The binder covered a mixed surface on a TauD/TfdA-like domain-containing protein from Gammaproteobacteria. A helical face offered hydrophobic side chains bordered by charges, and the neighbouring strands and loops presented methionine, proline and histidine. All structures and binding effects described here were computed, not measured.

Target sequence: MLFSAYTEESLSGIGHVVQDIEQVNKYTDGLRERISGLFKSAESRFGVSFSVPSGSYFQIEGPFGLVRANLVYANEGNGTFGRVVLRKHTLDEQGREAWPEIWAFRILKDGDILMGDNGPRLHNSGNTPDEHRNVATQPLVESIVLSAMKPR

Starting binder, a 68-residue minibinder: SEPELFREWAESFIALIEDPEYSPEERAEYAEYARRVLDEDPDVPRRVEEGSDRTREAYRRLRRLIDQ

The two are predicted to dock like this:
């Protein structure tokens, strides 16, 4: 017999997950638009194109090849967050297509960005001025491309 | 180019570390993260060596900030 199957905390936790996802989603389109803008303004310098294919958060292509970003939701003890997982198209030893994860970042429910899974936190919340959101997004975009360029 | 992108990355972190709109604690976190990248990424020495004078200057300035 498991007394914890239907606790008030369990039911409250379900409500928190949905609310947290809704909060994260307030920021996902705006962040993608800023990322897109930074890639388009830098396209000739880096040789990187940006697109949003169906079913993905975004995609980039450059001399390194093709990288897709997918947004998933996850929970760790302090709440639910968006996790953007970058996967690079490659071939395995048998010549079959593979999409290893190369990097990730997080979109928190207040809108801030977590570099990698551990930080630091970049300001992008609702109270963050647009010019600071652009300053914060620049190292994110640079980290994405530098990750894509690393030998695998 | 890859050294030019690394220079831009370094300058972006300098801007974060020096931005007074961030708390001292937040700026220290940016410096610690940058330090880890510079120390642990095996591509950094090559990017610095192959980069322009501006890339090497950005690298040295970032190192100075990190070491404070």

Each mutant was compared with the template, the best design up to that point, and its swaps were kept only if it became the new template.

## Mutant 1: E26K+Y33F

E26K+Y33F was predicted to weaken binding greatly. In binder helix 2, E26 had hydrogen-bonded to target H123, while Y33 lay against target M115, G119 and P120. The mutant could not be placed reliably, so neither the charge reversal nor the missing hydroxyl could be singled out.

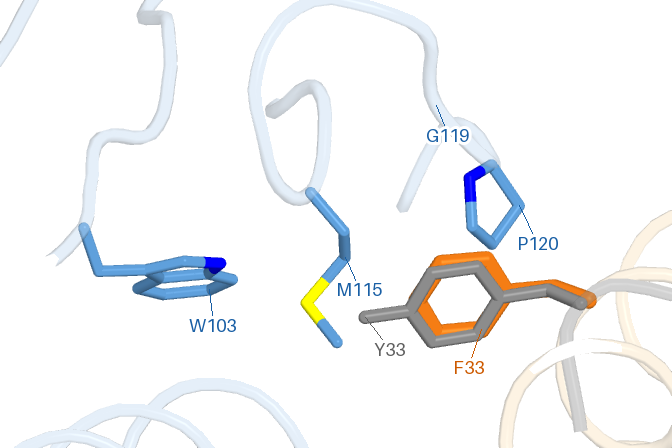
Y33F beside target M115, G119 and P120, with the old side chain gray, the new one orange and target residues blue. Throughout, dashed lines are the polar contacts of just the one model drawn; a bond that most other predictions lack is treated as absent in the text.

## Mutant 2: F6K

For the F6K variant, predicted binding deteriorated sharply, and no dependable pose emerged. F6, in binder helix 1, had only grazed target L146, which explained little. The ring may have supported the binder's own fold.

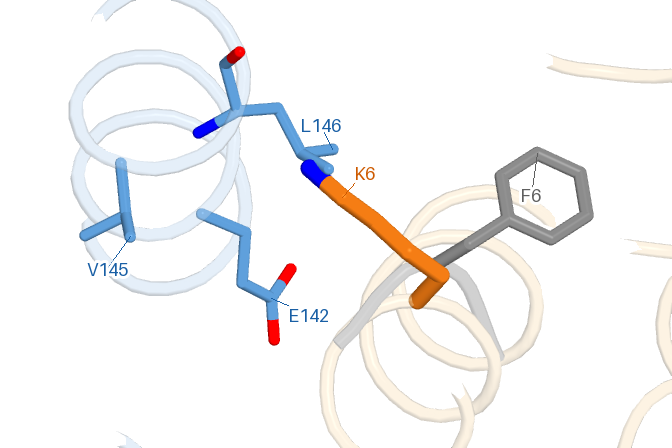
F6K laid onto the earlier pose, near target E142, V145 and L146.

## Mutant 3: Y22F

With Y22F, the binder was predicted to bind the target less avidly. Without its hydroxyl, this loop residue still rested on target H123 and also reached target H132. The contacts did not explain the setback.

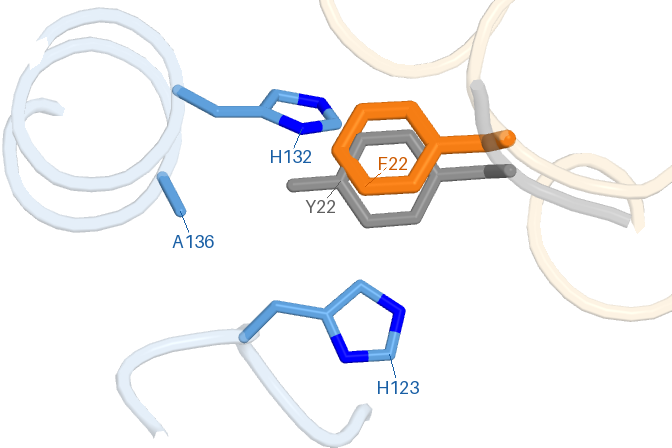
Y22F with target H123, H132 and A136.

## Mutant 4: L5V+E8F

L5V+E8F was predicted to strengthen binding greatly, and it became the template. In binder helix 1, valine kept leucine's contacts with target F46, V145, L146 and M149 but withdrew from target E142. Binder E8 had formed a salt bridge with target R45 while sitting close to the like charge of E142; F8 instead lay against F46 and E142. Relief of repulsion plausibly outweighed the lost bridge, although neither swap was tested alone.

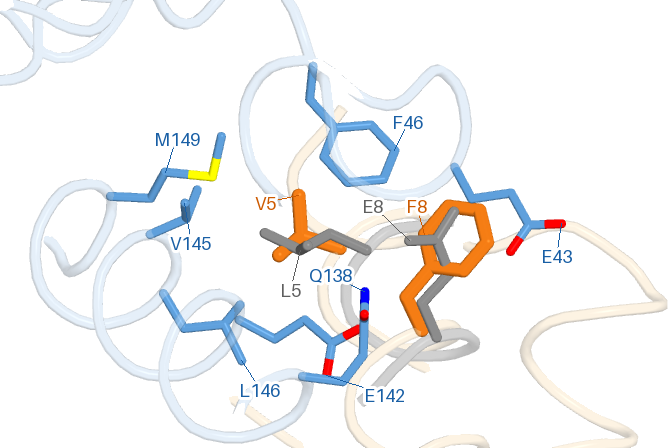
L5V+E8F among target F46, E142, V145, L146 and M149.

## Mutant 5: E4Q+D43R

For the E4Q+D43R variant, computed binding fell steeply, and the pose was uncertain. Binder E4 had no lasting target contact, whereas D43, in helix 3, had paired with target K150. Arginine would be expected to repel that lysine, though E4Q may also have contributed.

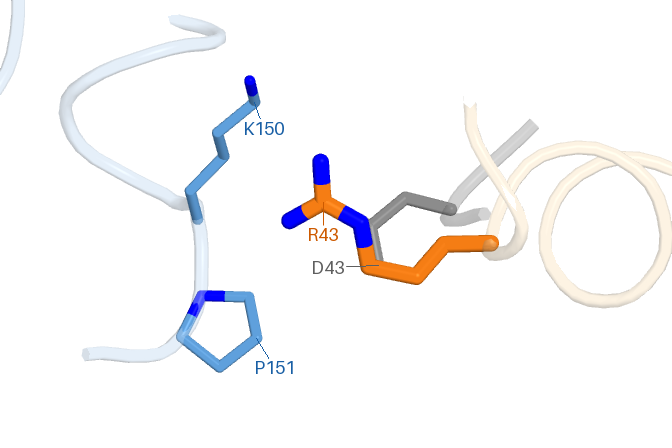
D43R near target K150 and P151.

## Mutant 6: E29Q

With E29Q, the binder was expected to hold the target less tightly. The helix 2 glutamate had leaned on target P120. Glutamine made no persistent contact, and binder Y30 lost target L122, suggesting that removing the charge disturbed local packing.

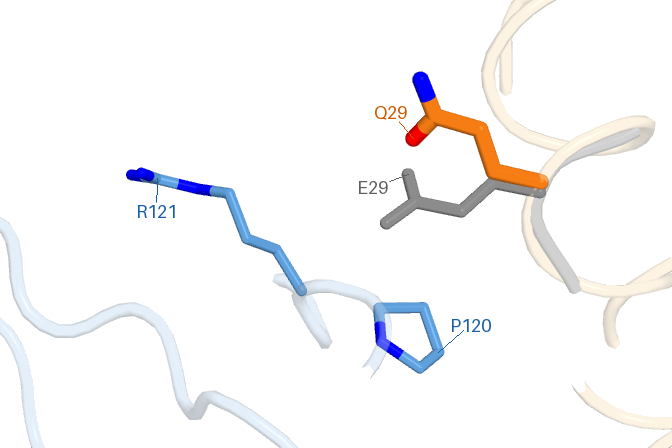
E29Q beside target P120 and R121.

## Mutant 7: R47Y

The prediction was that R47Y weakened binding. In binder helix 3, tyrosine replaced a like-charge encounter with target K150 by a hydrogen bond, and it touched target L146. Binder S12 lost target Q138, but the attractive local chemistry left the decline largely unexplained.

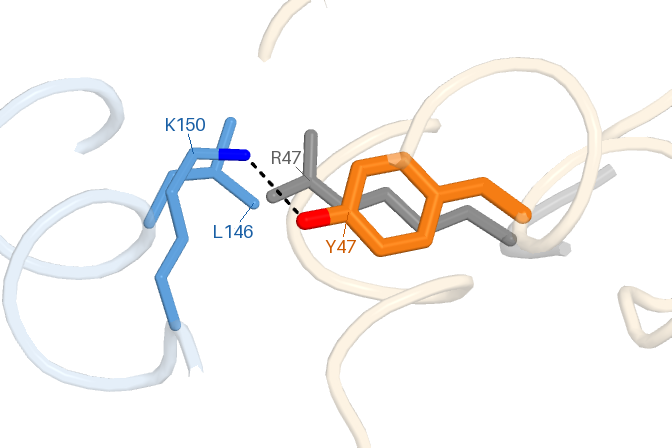
R47Y with target L146 and K150.

## Mutant 8: E21Y

For the E21Y variant, modelled binding improved, and it became the template. The binder's loop glutamate had touched only target H132. Tyrosine nestled against target H123, P129 and H132 and hydrogen-bonded to H123. A broad ring with a polar tip apparently suited these histidine and proline surfaces.

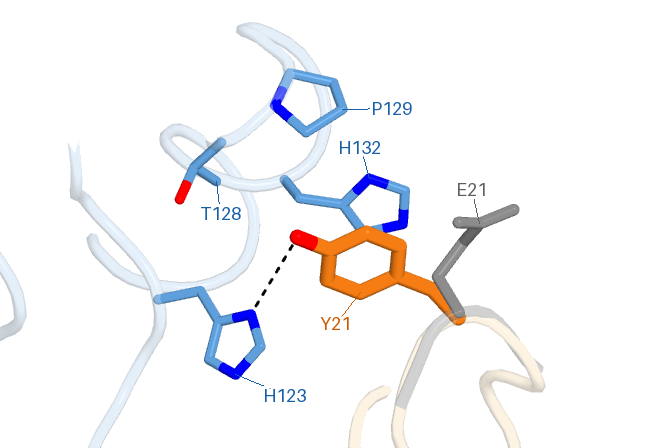
E21Y among target H123, T128, P129 and H132.

## Mutant 9: Y22F+R47Y

With Y22F+R47Y, the binder was expected to bind much as before. Binder F22 added target H132, and Y47 again engaged target L146 and K150. Binder L16 and D19 gained contacts, but Y21 lost target H123, so gains and losses perhaps cancelled.

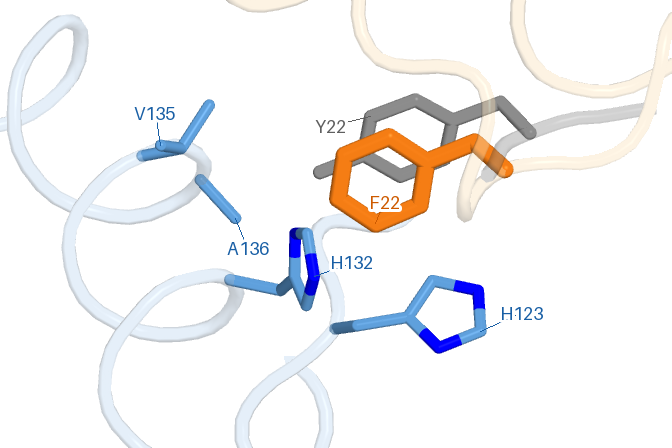
Y22F near target H123, H132, V135 and A136.

## Mutant 10: W9N

W9N was predicted to weaken binding severely. The helix 1 tryptophan had lain against target E142 and L146 and hydrogen-bonded to target S143. Asparagine still touched the first two and made a backbone hydrogen bond to E142, but lost S143. Its small amide probably could not replace the indole's broad surface and reach.

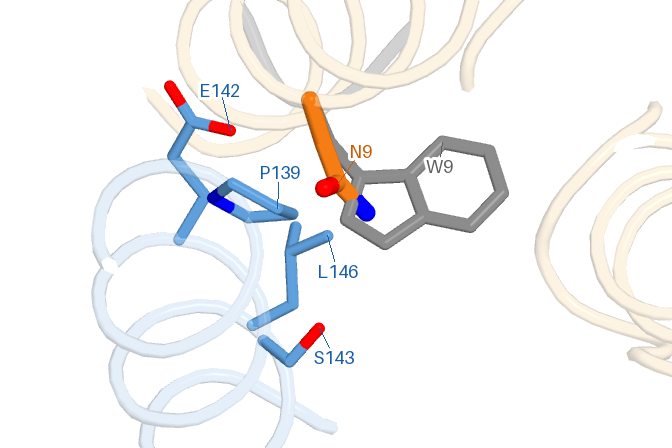
W9N with target P139, E142, S143 and L146.

## Mutant 11: F6D+Y21T

For F6D+Y21T, computed binding deteriorated greatly. Binder D6, like phenylalanine, scarcely met target L146. Binder T21 gave up target H123 and P129 and only brushed H132. Losing that ring likely hurt, but a charge at position 6 may have been costly too.

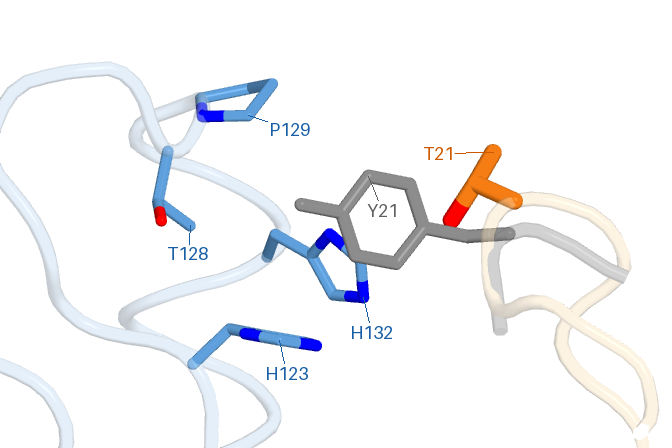
Y21T near target H123, T128, P129 and H132.

## Mutant 12: F6A+Y22R

With F6A+Y22R, the binder was predicted to bind far less avidly. Binder A6 remained marginal to target L146. Binder R22 exchanged ring packing on target H123 for hydrogen bonds to the backbone of H123 and H132, while binder Y21 and E26 lost their bonds to H123. Either that rearrangement or the shrunken side chain at position 6 could have been responsible.

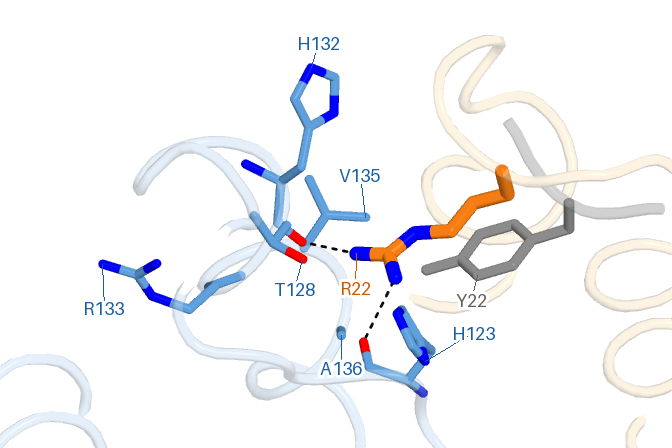
Y22R with target H123, T128, H132 and V135.

## Mutant 13: W9S+R46F

The prediction was that W9S+R46F weakened binding drastically. Binder S9 offered only a backbone hydrogen bond to target E142, and binder position 46 lost its faint contact with target P151. The pose shifted, and binder V5 left target L146. Given W9N, removing the indole was the likelier cause.

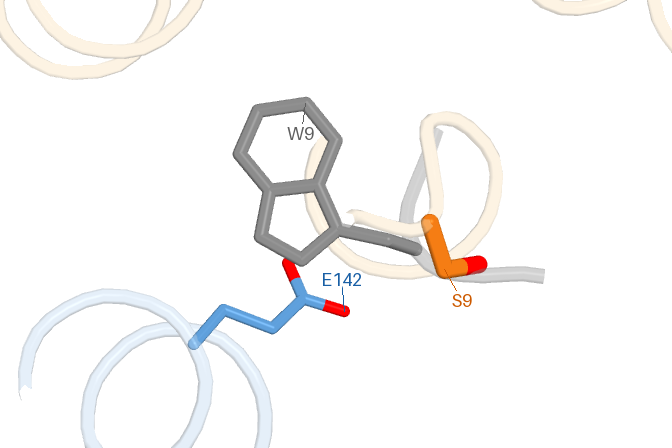
W9S near target E142, with the old binder laid onto the new pose.

## Mutant 14: F6Y+Y33M

For the F6Y+Y33M variant, modelled binding was much weaker. Binder Y6 settled onto target L146 and M149, but M33 kept only target M115 and P120, losing G119. Binder W9 also lost its bond to target S143. A flat ring may fit better over glycine, though the two swaps could not be separated.

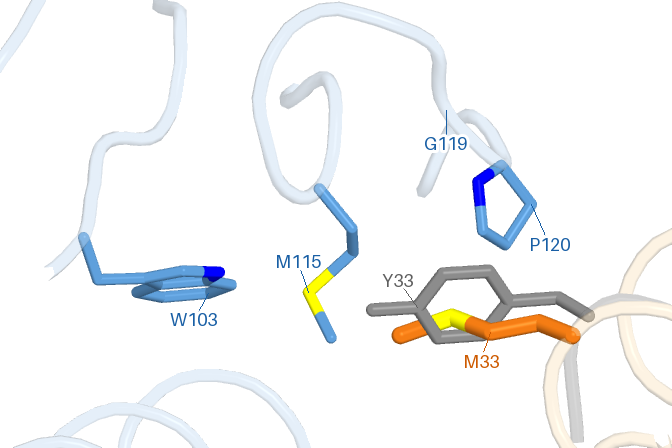
Y33M beside target W103, M115, G119 and P120.

## Mutant 15: V5N+D41E

With V5N+D41E, the binder was expected to bind the target less avidly. Binder N5 retained target V145 and M149 but lost F46 and L146, as might be expected of an amide on a hydrophobic patch. In the binder's loop, E41 preserved the salt bridge to target K150, but D43 lost its own. Both swaps were therefore suspect.

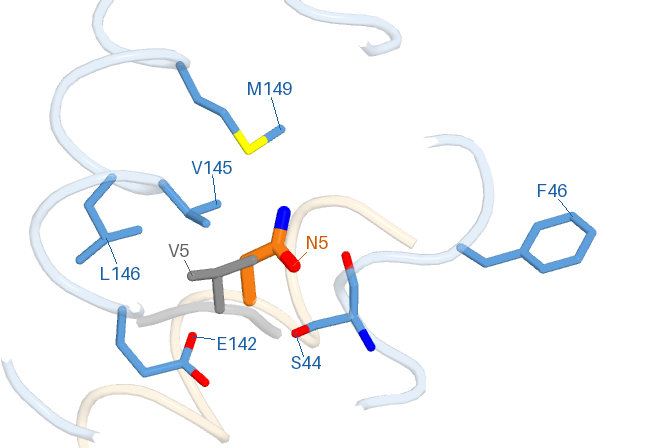
V5N among target F46, V145, L146 and M149.

## Mutant 16: Y22F

On the template carrying Y21, Y22F was predicted to leave binding essentially unchanged. Binder F22 again touched target H123 and H132, while Y21 traded H123 for target T128. The same swap had been unfavorable in the starting design, so its effect apparently depended on its surroundings.

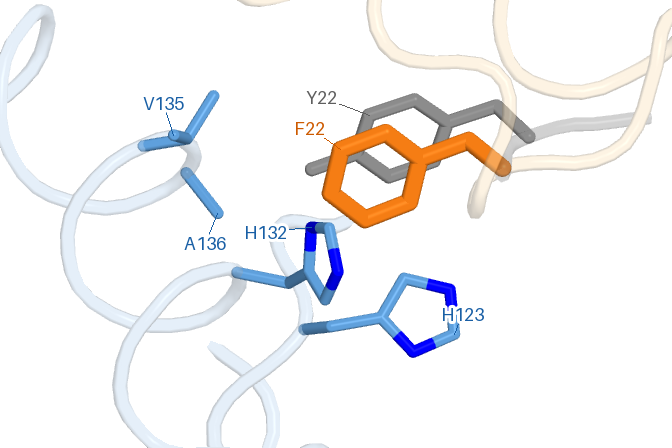
Y22F with target H123, H132, V135 and A136.

## Mutant 17: E26D

For the E26D variant, predicted binding stayed about the same. The shorter acid in binder helix 2 still hydrogen-bonded to target H123, although binder Y21 lost its bond there. Either length of carboxylate seemed adequate.

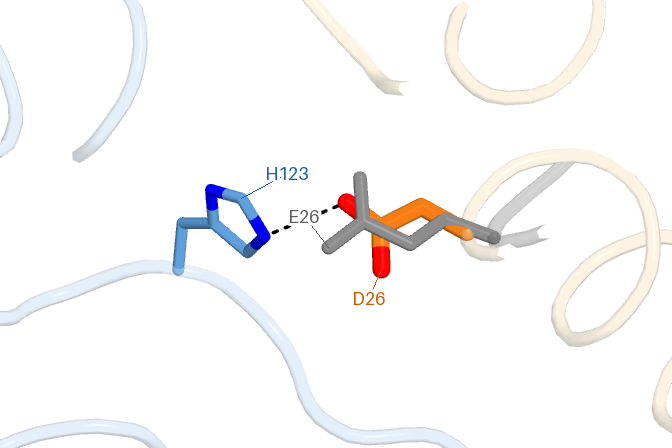
E26D beside target H123.

## The final design

The best design carried L5V+E8F+E21Y. It was predicted to bind far better than the starting binder, and its modelled interface was confident.

Final sequence: SEPEVFRFWAESFIALIEDPYYSPEERAEYAEYARRVLDEDPDVPRRVEEGSDRTREAYRRLRRLIDQ

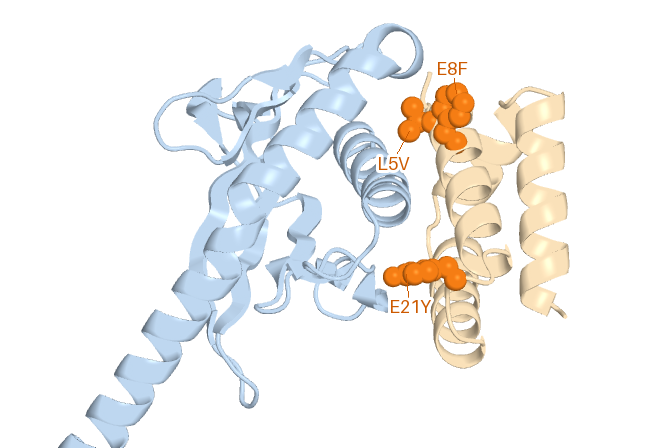
The final complex, with the target pale blue, the binder pale orange and the changed side chains as orange spheres.

Along the target's helical face, the predictions favored a hydrophobic residue at binder position 5, against F46, V145, L146 and M149. They favored its pairing with an uncharged ring at position 8, beside target R45 and E142. Tryptophan at binder position 9 was preferred to small polar residues, and binder S12 supplied a hydrogen bond to target E142.

Around target H123, P129 and H132, the predictions favored tyrosine at binder position 21, an aromatic ring at 22 and an acid of either length at 26. Binder Y30 and Y33 covered the target surface around P120, while binder D41 and D43 complemented target K150.

The changes to avoid were shrinking binder W9, neutralizing E29 and replacing F6, which looked important despite its slight contact. Positive charges at binder positions 22, 26 and 43 also fared poorly, though only alongside other swaps. Extra contacts, as with R47Y, did not by themselves ensure stronger predicted binding.